How does a binder grip a surface where oily side chains lie among charged ones? Burying the first kind pays, while stripping water from the second costs energy unless a partner replaces it. A site on a PilZ domain-containing protein from Novosphingobium poses this problem to our nanobody. All structures and binding outcomes here are computed, not measured.

The target: MTTKSPQDIYELAAQEDRSAIRQRISIPAGFRASGTKGFQTAVRDLSLSGFSATAISRIPPRTMCWLTLPEMEALPARVIWWEDGLVGCAFEQLLNPTVLETVLARWRSQGSAPGN

The starting nanobody: EVQLVESGGGLVQPGGSLRLSCAASGRTSDIKSMAWFRQAPGQEREFVAGIDLVYGSTLYADSVRGRFTNSRDNSKNTLYLQMNSLRAEDTAVYYCAAGRYPFLTYRVPTAQFDYWGQGTLVTVSS

Here is the predicted structure of the unmutated complex.
């Protein structure tokens, strides 16, 4: 089965300094590594290709995992790195751009997580 | 297999400029991100600047933002680092790195990168 790459959708994205326009985010989410019960955490960065989240215990690279954002189905991902209490993961399939935009708009426009 | 070769390092006075190049060869179609790291004597390697080859975005360490600029040629085989307004604290060996994943976060640890060059020395001294 052949799928279009996210590059085709975002080919027109200019080279931008993403770190210069980044904003702090803290999205409450469920995270589960394969073979574990999982835990509640906070997503610190989210993109079409992946995410980072708080994880105080090391999780080995290549571990399958799942991220459950508020009101969404669990998203399959794979651990790429763990450092300094953060886990970085790549989604198995890139996020739908409309979904990503909606999530970021909800959590950035509020300045903090809902319920603060 | 990917090979990375850095060039362009040298001796420059404070306030000067240098342009580093990183030529990539081999199975470059697997590369989804490239970055510059640097290492001063007795220090850990630190991220300097990087580019996401899937989405075209760049990241910069706070210490170099506004002074250093990443760019690449149209072939995506060569990464450049334009370094302006150089300071003594920029003295280090600069390493090019390449990885199989686009940037996942604003934090870019060495563990994300599978391929590394041998480095090019930049010395900022009067």
């Amino acid at each position: 089965m052949t799928t279009k790459s996210p590059q085709d959708i975002y080919e027109l994205a200019a080279q931008e300094d993403r770190s210069a326009i980044r904003q702090r985010i803290s999205i409450p989410a469920g995270f589960r590594a394969s073979g574990t019960k999982g835990f509640q955490t906070a997503v610190r960065d989210l993109s079409l290709s992946g995410f980072s989240a708080t994880a105080i215990s090391r999780i080995p690279p290549r571990t399958m995992c799942w991220l459950t954002l508020p009101e969404m189905e669990a998203l399959p991902a794979r651990v790429i790195w763990w450092e300094d209490g953060l886990v970085g993961c790549a989604f198995e399939q890139l996020l739908n751009p409309t979904v990503l935009e909606t999530v970021l708009a909800r959590w950035r426009s509020q300045g903090s997580a809902p319920g603060n | 297999e990917v090979q990375l070769v850095e060039s362009g390092g040298g001796l420059v006075q404070p306030g000067g400029s240098l342009r580093l190049s990183c030529a990539a060869s081999g199975r470059t179609s697997d590369i989804k991100s490239m970055a510059w790291f640097r290492q001063a004597p007795g220090q850990e390697r630190e991220f300097v600047a990087g580019i996401d080859l899937v989405y075209g975005s760049t990241l910069y360490a706070d210490s170099v933002r506004g002074r250093f600029t990443n760019s690449r040629d149209n072939s995506k085989n060569t990464l450049y680092l334009q370094m302006n307004s150089l300071r003594a604290e920029d003295t280090a060996v600069y390493y090019c790195a390449a990885g199989r994943y686009p940037f996942l976060t604003y934090r870019v640890p060495t563990a994300q990168f599978d391929y590394w060059g041998q480095g090019t020395l930049v010395t900022v001294s009067s």

Numbering is sequential along each chain, and mutations always belong to the binder.

We begin with Val54 to Leu and Thr58 to Lys in CDR2, plus Ala111 to Tyr in CDR3. Val54 has no steady partner, Thr58 hydrogen-bonds to the target's Glu16 backbone, and Ala111 grazes its Trp81. Gain, loss, or wash? A predicted loss, with no reliable placement of the binder. Losing threonine's bond may contribute, but three mutations share suspicion.

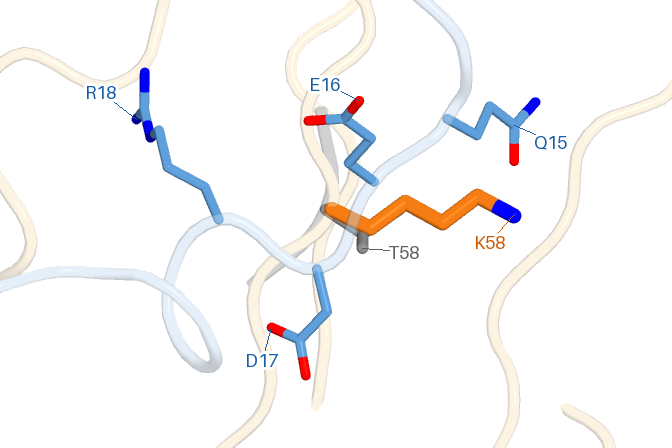
Thr58 to Lys, overlaid on the earlier pose near target Glu16 and Asp17, with the old side chain gray, the new orange and the target blue. These views use one predicted model apiece and draw its polar contacts as dashes; the text follows the consensus of the predictions, so the two can differ.

Ser57 brushes target Arg18, while Leu104 rests on the target's strands at Ile80, Cys89 and Ala90. Do Ser57 to Thr and Leu104 to Phe improve complementarity? No, predicted binding is about unchanged, and neither is kept. Thr57 still brushes Arg18. Phe104 makes a backbone hydrogen bond to target Ser47 and spreads onto its Ser49, Gly50, Trp81 and Gly88, but the pose shifts and binder Arg65 stops leaning on target Ser19, perhaps offsetting this.

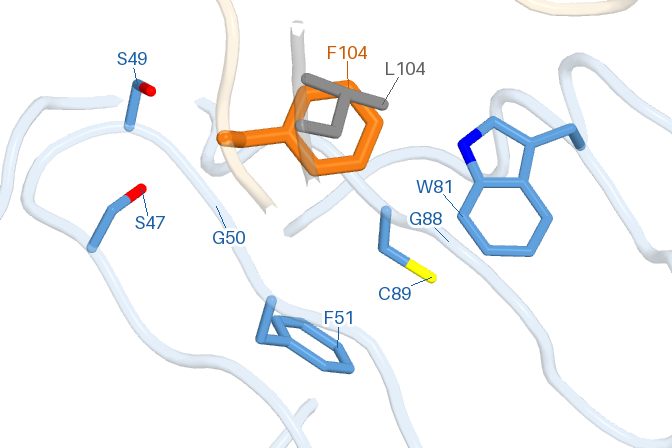
Leu104 to Phe among target Ser47, Gly50 and Trp81.

Tyr101 lies against target Ile80 and Ala90. Change Tyr101 to Met, with Ser57 to Asp and Thr58 to Lys beside target Arg18 and Glu16: good idea or bad? Bad; predicted binding drops, and no trustworthy pose emerges. Lys58 has now accompanied two losses, though never alone.

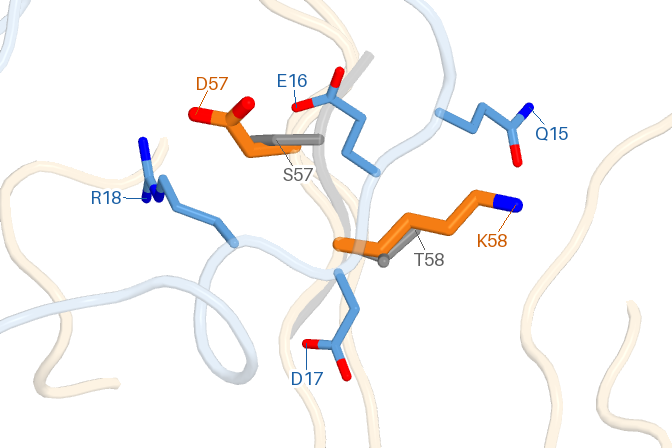
Thr58 to Lys and Ser57 to Asp on the earlier pose, near target Glu16 and Arg18.

Next come Leu59 to Ser, Leu104 to His and Tyr106 to Asp. On the target, Leu59 skims Asp17, Leu104 covers the Ile80 patch, and Tyr106 meets Arg22. Gain, loss, or wash? A computed loss, without a dependable pose. Putting polar histidine against a hydrophobic patch is one plausible cost.

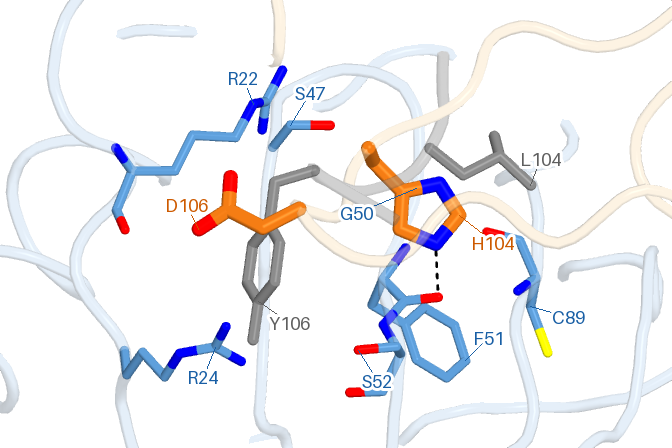
Leu104 to His and Tyr106 to Asp near target Arg22, Gly50 and Cys89.

In CDR2, Ile51 lacks a steady contact, Tyr55 lies on target Tyr10 and Leu48, and Ser57 grazes target Arg18. Do Ile51 to Met, Tyr55 to Met and Ser57 to Val improve the fit? No, modelled binding stays about level. In a shifted pose, Met55 meets target Pro6, Leu48 and Leu94, and Val57 finds target Gln7 and Tyr10. Contacts seem to be traded for others of similar worth.

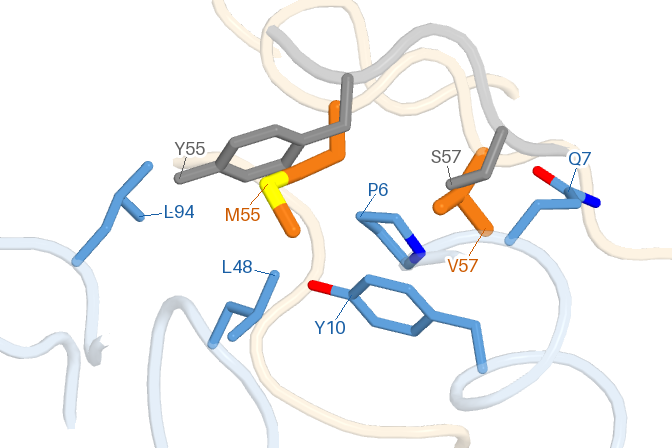
Tyr55 to Met and Ser57 to Val near target Gln7 and Leu48, with the old binder overlaid on the new pose.

Thr105 nestles against target Asp45 and Ser52, while Val54 has no regular partner. Val54 to Ser with Thr105 to His: good idea or bad? Bad; expected binding falls, and the pose is uncertain. Histidine may be too bulky for threonine's place, though this trial cannot clear the serine.

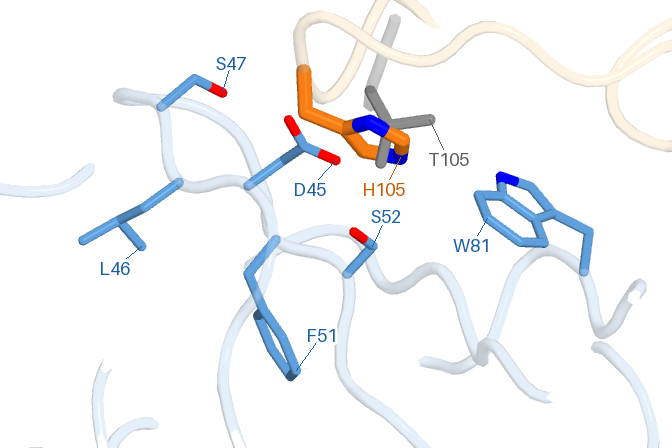
Thr105 to His beside target Asp45 and Ser52.

Take Leu53 to Met, Tyr101 to Trp and Tyr106 to Phe. Leu53 holds no steady contact, Tyr101 covers target Ile80 and Ala90, and Tyr106 meets target Arg22. Gain, loss, or wash? A predicted wash. The pose moves, Trp101 adds target Arg78, and Phe106 switches to target Asp45. Other aromatic rings apparently serve about as well.

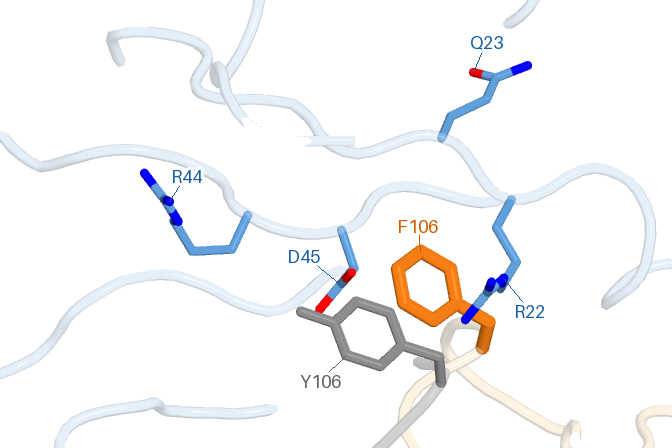
Tyr106 to Phe near target Arg22 and Asp45.

Arg107 and Pro109 both press on target Trp81, Arg107 forms a salt bridge with target Asp84, and Leu104 covers the hydrophobic patch. Do Leu104 to Asp, Arg107 to His and Pro109 to Phe improve complementarity? No, predicted binding worsens, leaving no convincing pose. Burying a carboxylate and surrendering a salt bridge are both likely penalties.

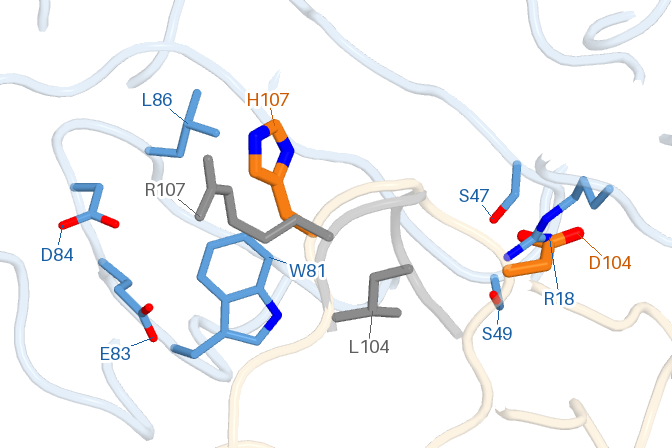
Leu104 to Asp and Arg107 to His on the earlier pose, near target Ser49, Trp81 and Asp84.

How about Tyr101 to Arg, at target Ile80 and Ala90, with Arg107 to Ile, at target Trp81 and Asp84: good idea or bad? Bad; computed binding drops, with no settled pose. Charge arrives beside oily residues and leaves an acidic partner, and either could hurt.

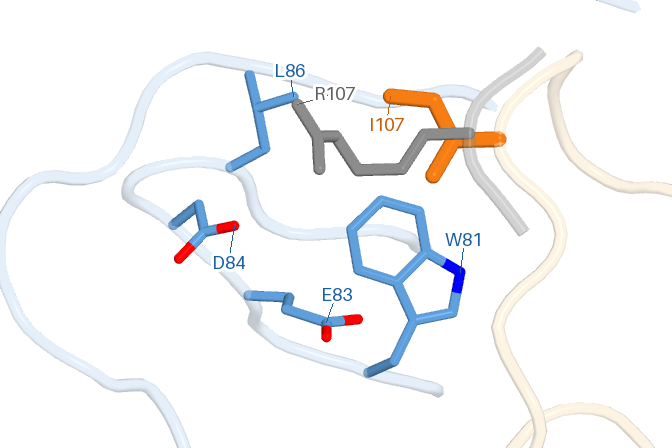
Arg107 to Ile near target Trp81 and Asp84.

Arg100 sits near the like-charged target Arg62, Tyr106 touches target Arg22, and Val108 has no lasting contact. Arg100 to Gly, Tyr106 to Asn and Val108 to Ile: gain, loss, or wash? A predicted wash, so the starting design remains the running best. Gly100 and Ile108 make no steady contacts, and Asn106 only skims target Asp17, Arg22 and Asp45. Relieved repulsion may balance lost packing, or neither may matter much.

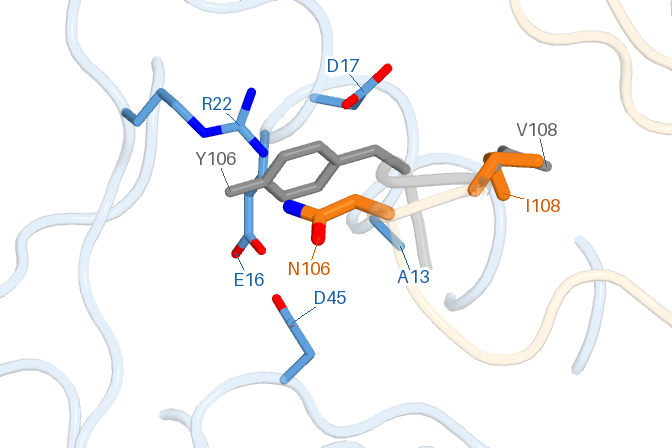
Tyr106 to Asn and Val108 to Ile near target Asp17 and Arg22, with the old binder overlaid on the new pose.

Tyr55 touches target Tyr10 and Leu48, Phe103 has a backbone hydrogen bond to target Ser49, and Leu104 occupies the hydrophobic patch. Do Tyr55 to Leu, Phe103 to Leu and Leu104 to Phe improve complementarity? Yes, predicted binding improves greatly, and all three enter the running best.

Leu55 keeps target Leu48, Leu103 makes its backbone bond to target Arg18, and Phe104 bonds to target Ser47 while covering Ser49, Gly50, Ile80, Gly88, Cys89 and Ala90. Binder Asp52 gains a salt bridge with target Arg18, and Arg107 reaches target Glu83. The glycines plausibly leave room for a flat ring. Yet Phe104 brought no gain alongside Thr57, so credit goes to the combination.

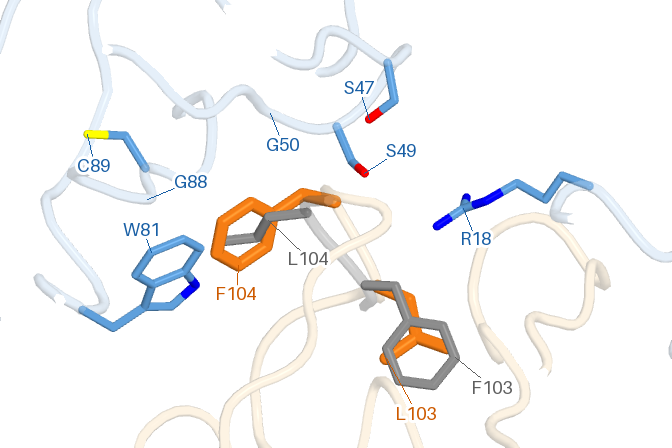
Leu104 to Phe and Phe103 to Leu near target Arg18, Ser47 and Gly50.

Val54 now grazes target Leu94, and Tyr101 still covers target Ile80 and Ala90. Val54 to Leu with Tyr101 to Val: good idea or bad? Good; predicted affinity rises, and both are carried forward. Leu54 settles against Leu94, probably through its longer reach, while Val101 retains Ile80. Binder Gln112 gains a hydrogen bond to target Trp81, though Arg107 loses its packing on target Glu83. Either mutation could be responsible.

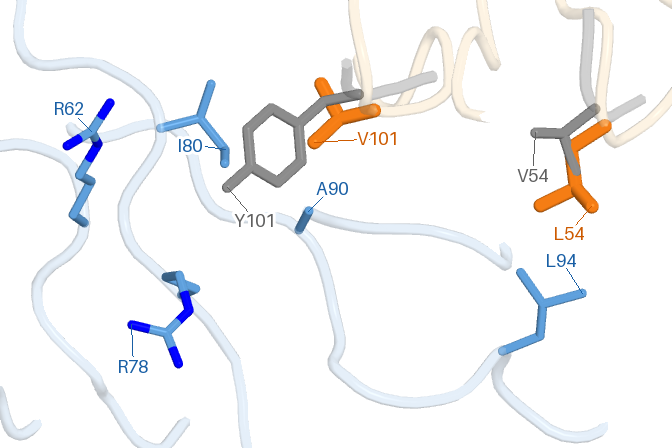
Tyr101 to Val and Val54 to Leu near target Ile80 and Leu94.

Consider Phe104 to Leu, Tyr106 to Asn and Gln112 to Tyr. Phe104 fills the glycine-lined patch, Tyr106 contacts target Arg18, Arg22 and Asp45, and Gln112 bonds to target Trp81. Gain, loss, or wash? A large predicted loss, without a credible pose. Asn106 was tolerated earlier, which points tentatively to the lost ring at 104 or bond at 112.

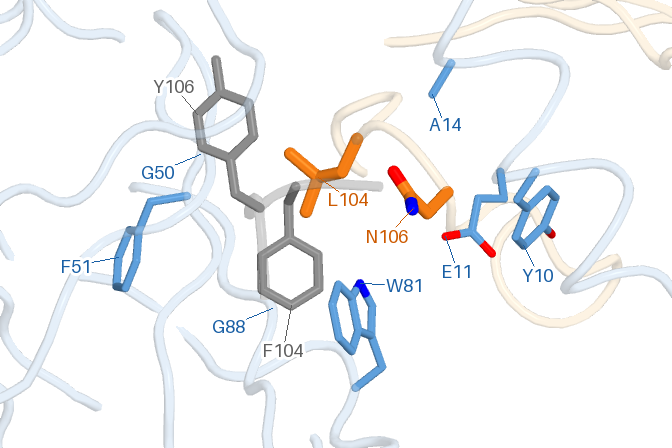
Phe104 to Leu and Tyr106 to Asn with target Tyr10, Gly50 and Trp81.

Ser57 now rests on target Glu16 and Arg18, Leu59 on target Arg18 and Ser19, and Phe104 on its patch. Do Ser57 to Arg, Leu59 to His and Phe104 to Val improve the fit? No, modelled binding worsens sharply, and the binder cannot be reliably placed. Valine probably underfills the patch, and arginine may repel target Arg18.

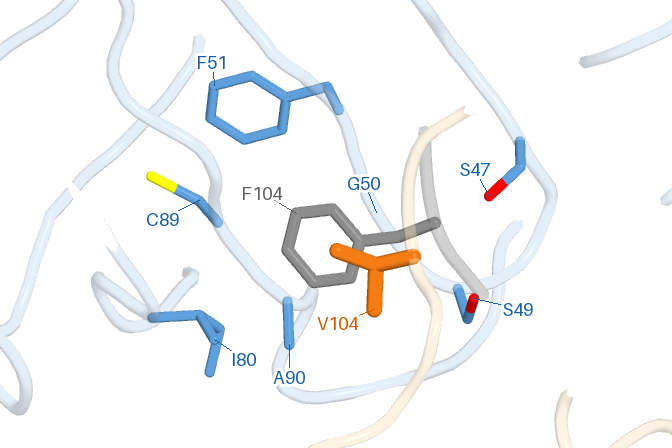
Phe104 to Val among target Gly50, Ile80 and Ala90.

Thr58 pairs its backbone with target Glu16 and Arg18, and Tyr106 lies against target Arg18, Arg22 and Asp45. Thr58 to Tyr with Tyr106 to Ser: good idea or bad? Neither, really; predicted binding holds about steady, and the running best stands. Tyr58 keeps the backbone bond to Arg18, while Ser106 keeps one to Asp45 and adds another hydrogen bond there. Reliance on backbone bonds may explain the tolerance.

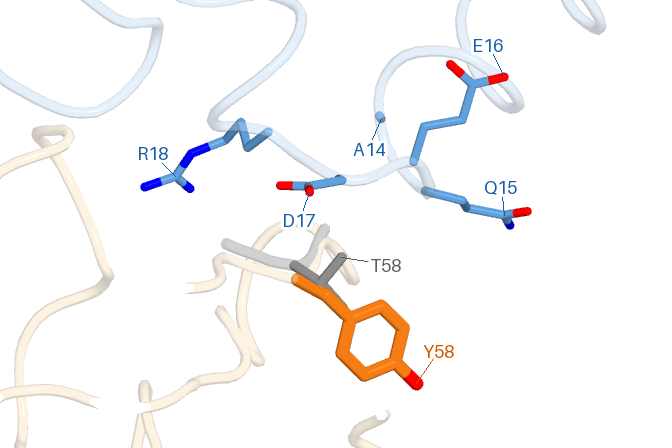
Thr58 to Tyr beside target Glu16 and Arg18.

Leu55 touches target Leu48, Ser57 meets target Glu16 and Arg18, and Phe104 spans the hydrophobic patch. Leu55 to Ile, Ser57 to Tyr and Phe104 to Ser: gain, loss, or wash? A heavy computed loss, with no dependable pose. Small, polar serine seems a poor substitute for the ring, although the CDR2 mutations could also contribute.

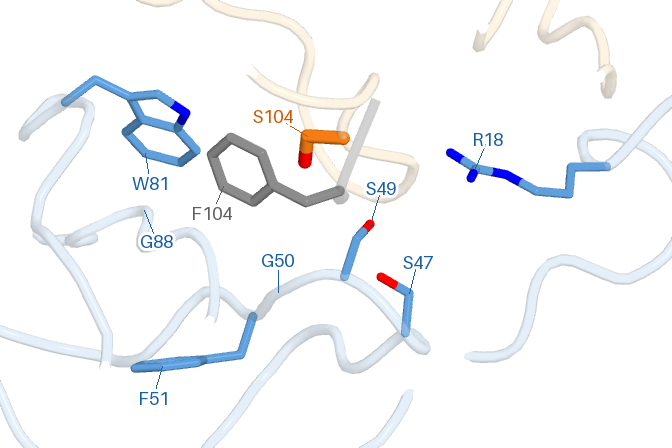
Phe104 to Ser on the earlier pose, near target Ser49, Gly50 and Trp81.

Leu59 contacts target Arg18 and Ser19, Pro109 lies on target Trp81 and Glu83, and Ala111 skims target Ile80 and Trp81. Do Leu59 to Val, Pro109 to Val and Ala111 to Ser improve complementarity? No, predicted binding is far worse. Val109 keeps proline's partners and Ser111 meets Trp81, but the pose shifts: Val59 loses target Ser19, Ser57 leaves target Arg18, and Thr58 loses a bond to target Glu16. Leucine's reach or proline's rigidity may have held the loops in register.

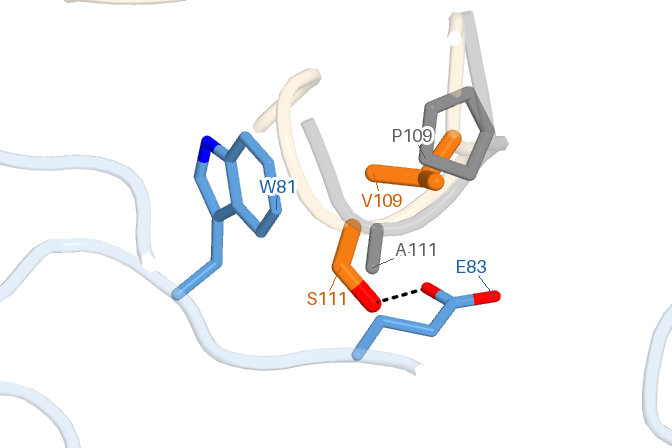
Pro109 to Val and Ala111 to Ser near target Trp81 and Glu83, with the old binder overlaid on the new pose.

The best design overall carries Val54 to Leu, Tyr55 to Leu, Tyr101 to Val, Phe103 to Leu and Leu104 to Phe. It is predicted to bind far better than the start, with moderate confidence in its interface.

Its sequence: EVQLVESGGGLVQPGGSLRLSCAASGRTSDIKSMAWFRQAPGQEREFVAGIDLLLGSTLYADSVRGRFTNSRDNSKNTLYLQMNSLRAEDTAVYYCAAGRVPLFTYRVPTAQFDYWGQGTLVTVSS

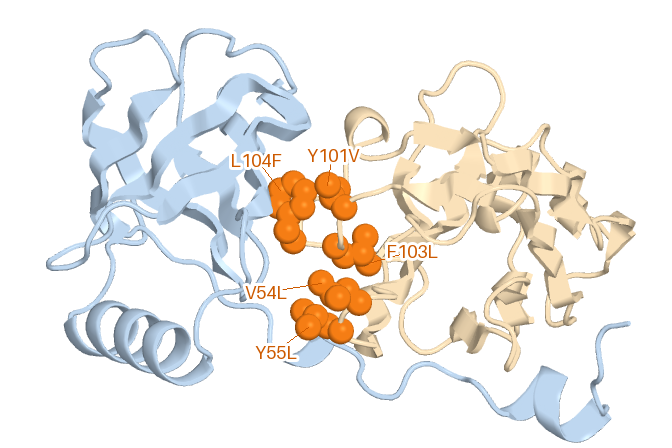
The final complex, target pale blue and binder pale orange, with mutated side chains as orange spheres.

So what does this target want? In CDR3, the predictions favor Phe104 on the patch around target Gly50 and Ile80, accompanied by hydrophobic Val101 and Leu103 and compact Thr105. Arg107, Pro109 and Gln112 surround target Trp81, with the arginine pairing with target Glu83 and Asp84. In CDR2, they favor leucines at 54 and 55 against target Leu94 and Leu48, Asp52 opposite target Arg18, and residues 57 to 59 lying along target Glu16 to Ser19. Binder position 106 is forgiving. Although no mutation is tested alone, the predictions argue against small or polar residues at 104, bulk at 105, lysine at 58, removing the charge at 107, and changes that pull CDR2 from its partners.